The target is a bacterial lipid/polyisoprenoid-binding YceI-like domain-containing protein.

Target sequence: MLALVALLLCAPPAGQLLDLRKGTLTYTVVHRLHEVRATSQQVEGRALAQPDGTVKVQVRVRVATFDSGNSNRDEHMREATHEQSHPYAEVKGTMSGVTVPLQQPLETTLHGTVELNGEKQAQDVAVKLQPAGGGVRATFAFPLSLEAFKVERPQLLFIKIDDRAVISGDLRFETAR

Starting minibinder sequence: GKVSEKEIAYLKRVARRVVKEIKSQHPELTDEKLREIYEVTIERIKKQENLEEAIKVFYELRYLFGNLDIPKLERQ

Backbone model:
């Protein structure tokens, strides 16, 4: 009894959970004649900030929520990523040297794994973190290879969509309650 | 065979209208880029086996530039 109560009273602080409350993810694909962008505002995520400055993060988005402004293009993206079997694109990873609550802007690297179309690839993502109303705003942009994720690249007017797509985001995390 | 000369003339008229529509929806595009879009489109159309397949080339432009008014294949 006393030892159990003493352990509870002396337990080190647990990590701090943060929930993604607001944000966008955008993908940009390139053709010689034009760039195509699609944005989702239905991004889900959580982060766990440890006392040692380690932050574990998971962000996911349903592929079906990307809107390029063209329904045929959006349907093709769902088909190319096999959305029925793989409805989410996801990143999981770890950042270090991050104190929550964040006191000043910080540039860091997320050492993560991206999953798309049922394929996983290691990915380092440069992330800018900013204090934002009691939470953290994360912004980033990184390239990915469509072929590495086995995403078919359409050929339009003799020219394939470039293999290099760019993923960008602007995500707001707040302390979970 | 190939798309006839009369059919190519028709498709060039369609392509000019579609490129004007692209310009109106994408005012940032330069005239040089719009000319390139036109020329690549005509080049692709000329390699199609028939009018039906040539009209489908304009649907590739919808993928790149958004919703465009593409004529359906009906009688000539």
């Amino acid at each position: 009894m006393l030892a159990l109560v003493a352990l509870l009273l002396c337990a080190p602080p647990a990590g701090q959970l943060l929930d993604l409350r607001k944000g966008t993810l955008t993908y940009t694909v390139v053709h010689r004649l034009h760039e195509v962008r699609a944005t989702s505002q239905q991004v889900e995520g959580r982060a766990l900030a440890q006392p040692d400055g380690t932050v574990k993060v998971q962000v996911r988005v349903r592929v079906a929520t990307f809107d390029s402004g063209n329904s045929n293009r959006d349907e093709h993206m769902r088909e190319a990523t096999h959305e029925q079997s793989h409805p989410y694109a996801e990143v999981k990873g770890t950042m270090s040297g991050v104190t929550v609550p964040l006191q000043q802007p910080l540039e860091t690297t997320l050492h993560g794994t991206v999953e798309l179309n049922g394929e996983k690839q290691a990915q380092d993502v440069a992330v800018k973190l900013q204090p934002a109303g009691g939470g953290v705003r994360a912004t980033f942009a990184f390239p990915l290879s469509l072929e590495a994720f086995k995403v078919e690249r359409p050929q339009l007017l003799f020219i394939k969509i470039d293999d290099r797509a760019v993923i960008s985001g602007d995500l707001r995390f707040e302390t979970a309650r | 065979g190939k798309v006839s000369e009369k059919e190519i003339a028709y498709l060039k008229r369609v392509a000019r209208r579609v490129v004007k529509e692209i310009k109106s929806q994408h005012p940032e595009l330069t005239d040089e880029k719009l000319r390139e879009i036109y020329e690549v489109t005509i080049e692709r159309i000329k390699k199609q086996e028939n009018l039906e397949e040539a009209i489908k080339v304009f649907y590739e432009l919808r993928y790149l530039f958004g919703n465009l008014d593409i004529p359906k294949l009906e009688r000539q």

All structures and binding outcomes here come from computed models of the complex, and none is measured.

## Step 1: N67H

Binder N67 sits in a loop after helix 3 and has no steady contact with the target. The predicted interface score for N67H is about equal to that of the starting design. Histidine finds no lasting partner either, which probably explains the tie. The starting sequence remains the working design.

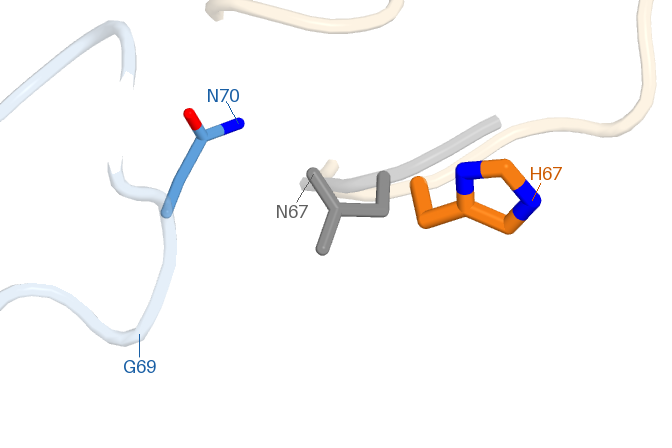
N67H near target G69 and N70, with the old side chain in gray, the new one in orange and target residues in blue. Only one of the repeated predictions is pictured each time, with dashes for its possible hydrogen bonds; only those that persist from model to model count as bonds in the text.

## Step 2: G66Q

G66, in the same binder loop, only grazes target N70 and R73. With G66Q installed, the design is predicted to be a roughly equivalent binder. The glutamine hydrogen bonds to the backbone of target S68 and rests against G69 and R73, but binder F65 loses contact with target L33. The gains and the loss may cancel, and glycine stays.

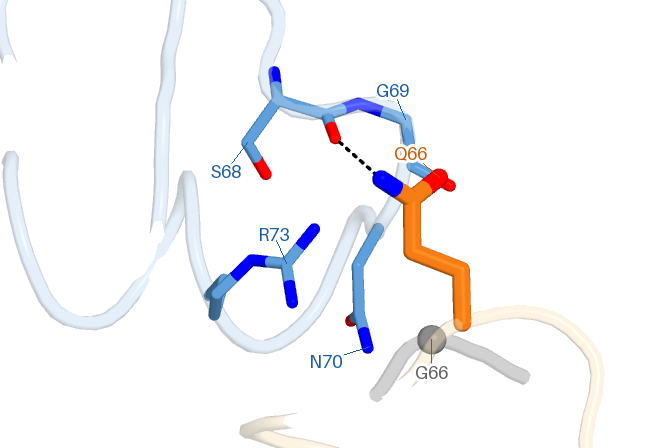
G66Q with target S68, G69, N70 and R73.

## Step 3: R62E

R62, on the binder's helix 3, lightly brushes target N70 and R73. R62E strengthens predicted binding and enters the working design.

The glutamate itself only skims target N70 and N72, but contacts appear elsewhere: binder N67 hydrogen bonds to target N70, binder H26 meets target H34, and binder V40 meets target F158. A plausible reading is that removing a positive charge near target R73 relieves repulsion and lets the binder settle better.

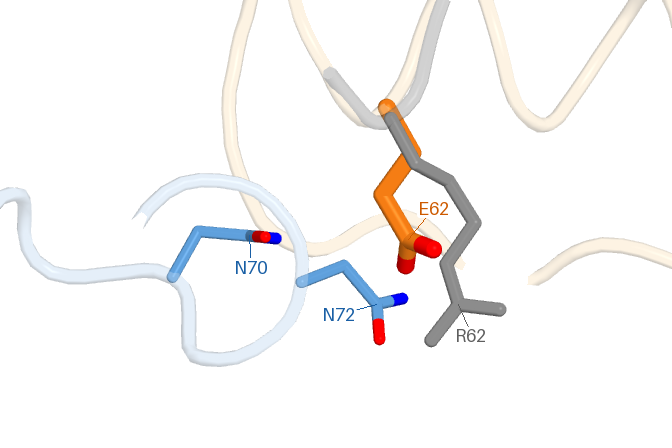
R62E beside target N70 and N72.

## Step 4: F65Y

Binder F65, on helix 3, lies against target L33 and H34. If the binder undergoes F65Y, the complex is expected to form less readily. Tyrosine keeps the H34 contact and hydrogen bonds to the L33 backbone, but neither it nor binder L64 now packs against L33. The new bond apparently does not repay the lost nonpolar contact, so phenylalanine stays.

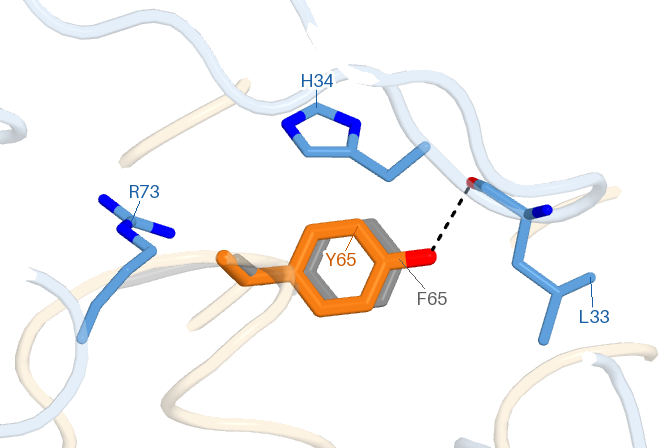
F65Y with target L33, H34 and R73.

## Step 5: Y63E

Binder Y63, also on helix 3, contacts target R73, H76 and L156, and its backbone hydrogen bonds to R73. The computed interface score for Y63E is better than the working design's, and the replacement is carried forward.

Glutamate lacks that backbone bond, but hydrogen bonds to target H76 and lies against N72, R73 and L156. Binder K33 also picks up contact with target L33. An acidic side chain likely suits this polar patch, with its arginine and histidine, better than an aromatic ring does.

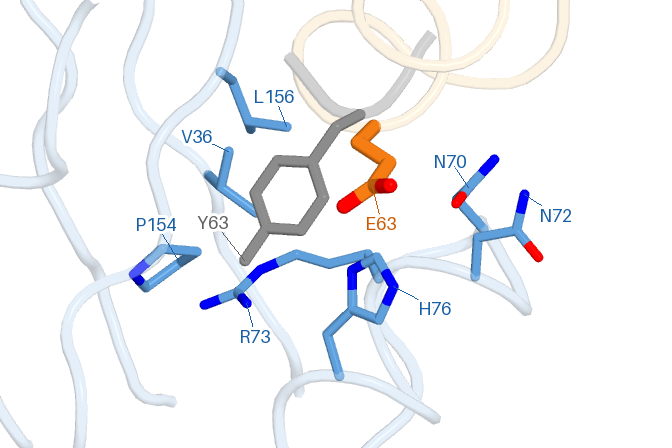
Y63E among target residues including N72, R73, H76 and L156.

## Step 6: E62R

This replacement restores arginine at binder position 62, where glutamate makes only a glancing contact with target N70. With E62R installed, the model gives an inferior binder.

The arginine's backbone hydrogen bonds to target N70, and that of binder E63 to target R73. Binder V40 and L64 also gain contacts with target L33 and H34, respectively. These additions do not explain the drop, but charge repulsion near target R73 would fit both this result and step 3. Glutamate stays.

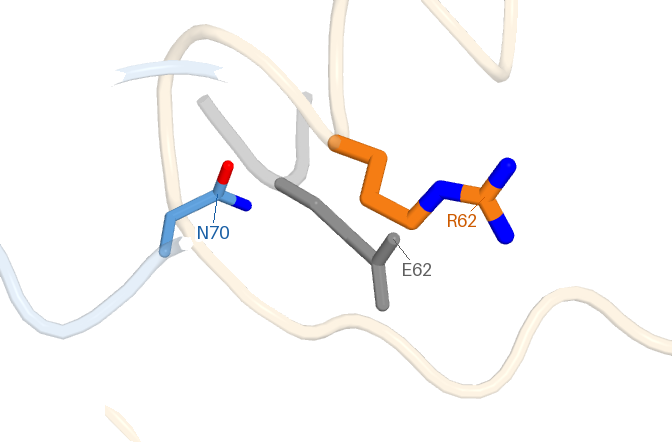
E62R next to target N70.

## Step 7: N67H

In the working design, the binder's loop residue N67 hydrogen bonds to target N70. In this setting N67H weakens predicted binding, and asparagine is kept. Histidine again has no steady partner. The likely difference from step 1 is that there is now a bond to lose, so the effect of a replacement can depend on those made before it.

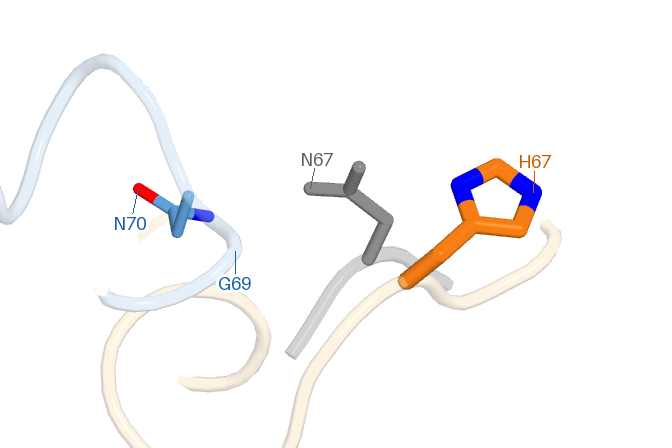
N67H with target G69 and N70.

## Step 8: E60L

Binder E60, on helix 3, rests against target L156 and L157 and hydrogen bonds to the L157 backbone. With E60L, the complex is predicted to form far less readily, so E60 stays.

The variant has no reliably modelled binding position. Leucine may look like a natural match for a pair of target leucines, but its side chain cannot hydrogen bond to their backbone, and that bond probably helps locate the target loop.

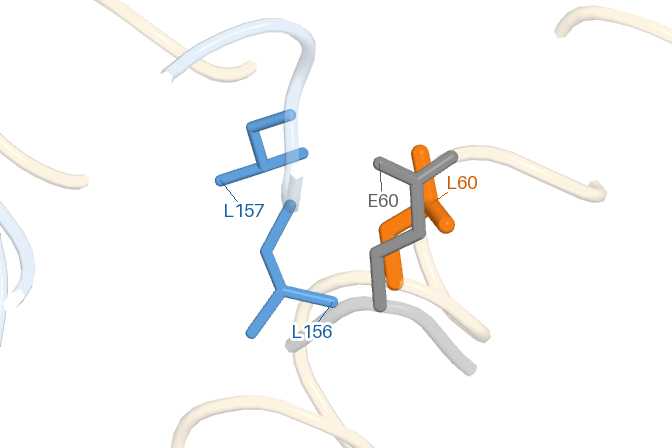
E60L beside target L156 and L157.

## Step 9: V57A

Binder V57, on helix 3, only just reaches target L157. The predicted interface score for V57A is better than that of the working design, which now takes the alanine.

A57 is similarly marginal against L157. Binder V40 gains contact with target L33, while binder H26 and K33 stop packing against target H34 and L33, respectively. A smaller side chain might let the helices shift, but the contacts give no clear explanation.

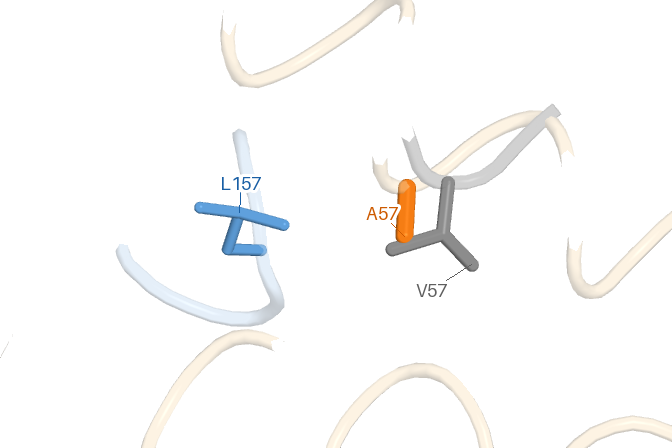
V57A near target L157.

## Step 10: R44Q

R44, on the binder's helix 2, lies along target L157 and F158. With R44Q installed, the design is expected to be a far poorer binder, and arginine is retained.

Glutamine touches the same residues, and the backbone of binder L64 gains a hydrogen bond to target R73, so the contacts do not account for the loss. Arginine's longer reach or its charge may matter.

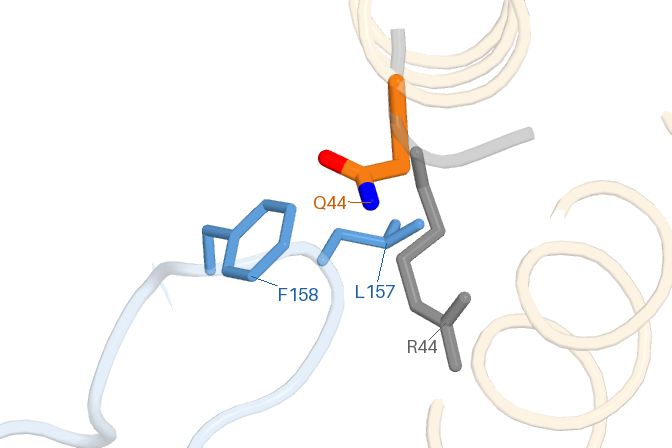
R44Q with target L157 and F158.

## Step 11: F65W

The ring of binder F65 sits against target L33 and H34. F65W greatly weakens predicted binding and is dropped. The model cannot place this variant with confidence. Together with the tyrosine result, this suggests a site that fits phenylalanine and has little tolerance for a larger or more polar ring.

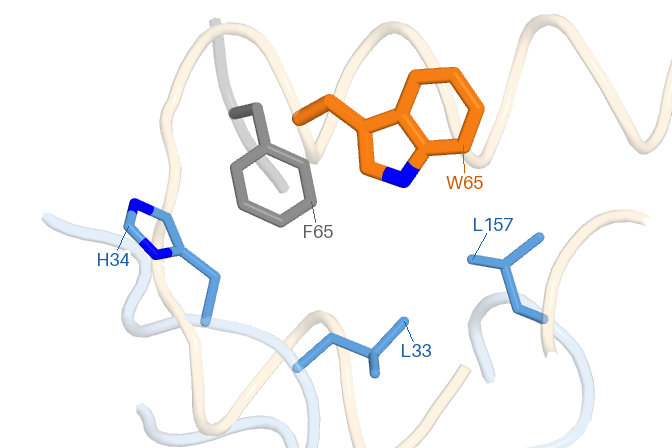
F65W overlaid on the working design's pose, with target L33, H34 and L157.

## Step 12: L64D

Binder L64, on helix 3, bridges two stretches of the target by touching H31, L33 and L156. If the binder undergoes L64D, the complex is expected to form much less readily. No dependable arrangement emerges, probably because a short, charged side chain is costly to bury between leucines. L64 stays.

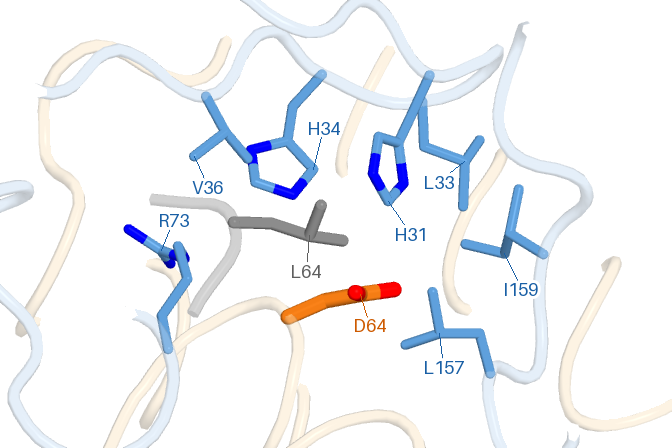
L64D among target residues including H31, L33, H34 and L157.

## Step 13: L64E

Here glutamate replaces the same binder leucine, the partner of target H31, L33 and L156. The computed interface score for L64E is far worse than the working design's, and leucine is kept. Placement is again uncertain. The extra methylene does not rescue the acid, which points to charge more than reach as the problem.

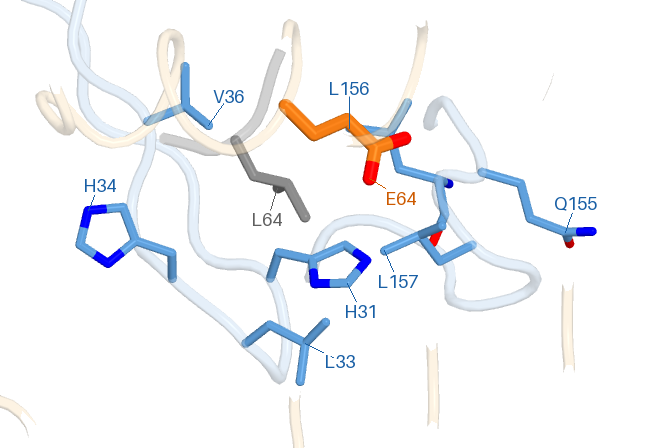
L64E overlaid on the working design's pose, with target residues including H31, L33 and L156.

## Step 14: E36A

Binder E36, on helix 2, forms a salt bridge with target R32 and leans on L33. With E36A installed, the design is predicted to bind far more poorly, so E36 stays. The modelled complex is too uncertain to read contacts from. Alanine can neither pair with arginine nor offer much packing surface, and either loss could contribute.

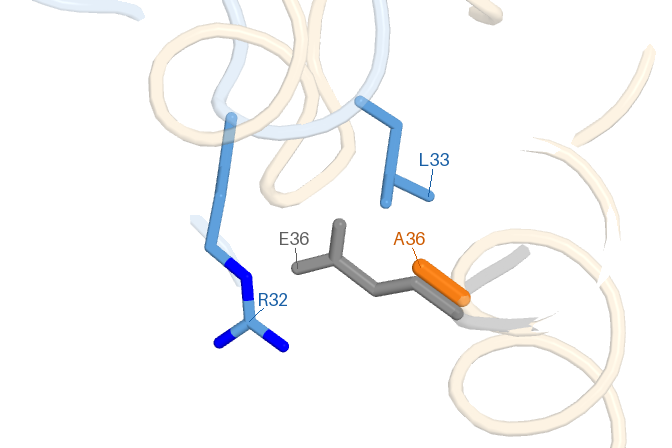
E36A overlaid on the working design's pose, with target R32 and L33.

## Step 15: E60K

This replacement reverses the charge of binder E60, which touches target L156 and L157 and bonds to the L157 backbone. E60K sharply weakens predicted binding and is not kept. No trustworthy binding position results. Like leucine, a charged lysine side chain cannot accept a hydrogen bond, which may explain both results at this position.

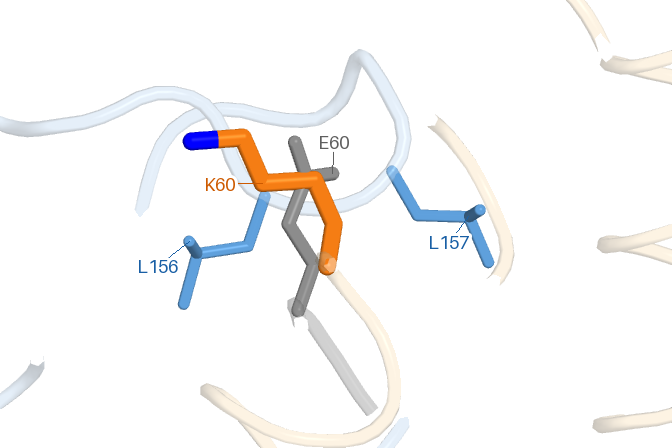
E60K beside target L156 and L157.

## The final design

The best design overall carries V57A, R62E and Y63E. It is predicted to bind far better than the start, and its interface is modelled with confidence.

Final sequence: GKVSEKEIAYLKRVARRVVKEIKSQHPELTDEKLREIYEVTIERIKKQENLEEAIKAFYELEELFGNLDIPKLERQ

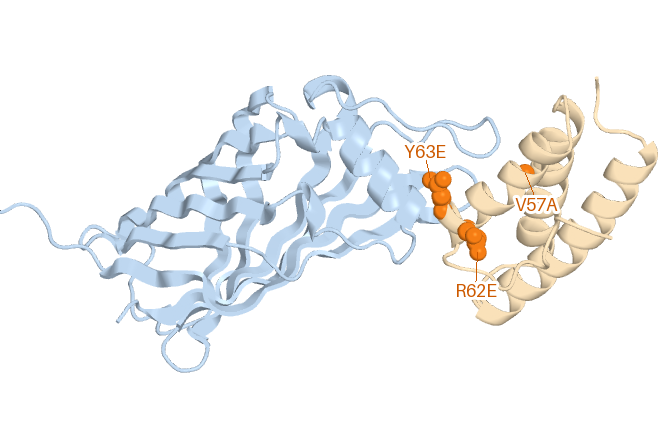
The whole final complex, with the target in pale blue, the binder in pale orange and the V57A, R62E and Y63E side chains as orange spheres.

The predictions favor a nonpolar center over target L33, L156 and L157. Binder L64 and F65 are its tested members, supported by I37, V40 and L61. Around it they favor glutamate at binder position 36 for target R32, glutamate at 60 for the target L157 backbone, and arginine at 44 along target L157 and F158.

Facing target N70, R73 and H76, the models prefer acidic side chains at binder positions 62 and 63, with asparagine at 67 to reach N70. At binder position 57, alanine does better than valine.

The changes they disfavor in the binder are an acid at 64, a larger ring at 65, arginine at 62, glutamine at 44, histidine in place of a hydrogen-bonded N67, and loss of the carboxylate at 36 or 60.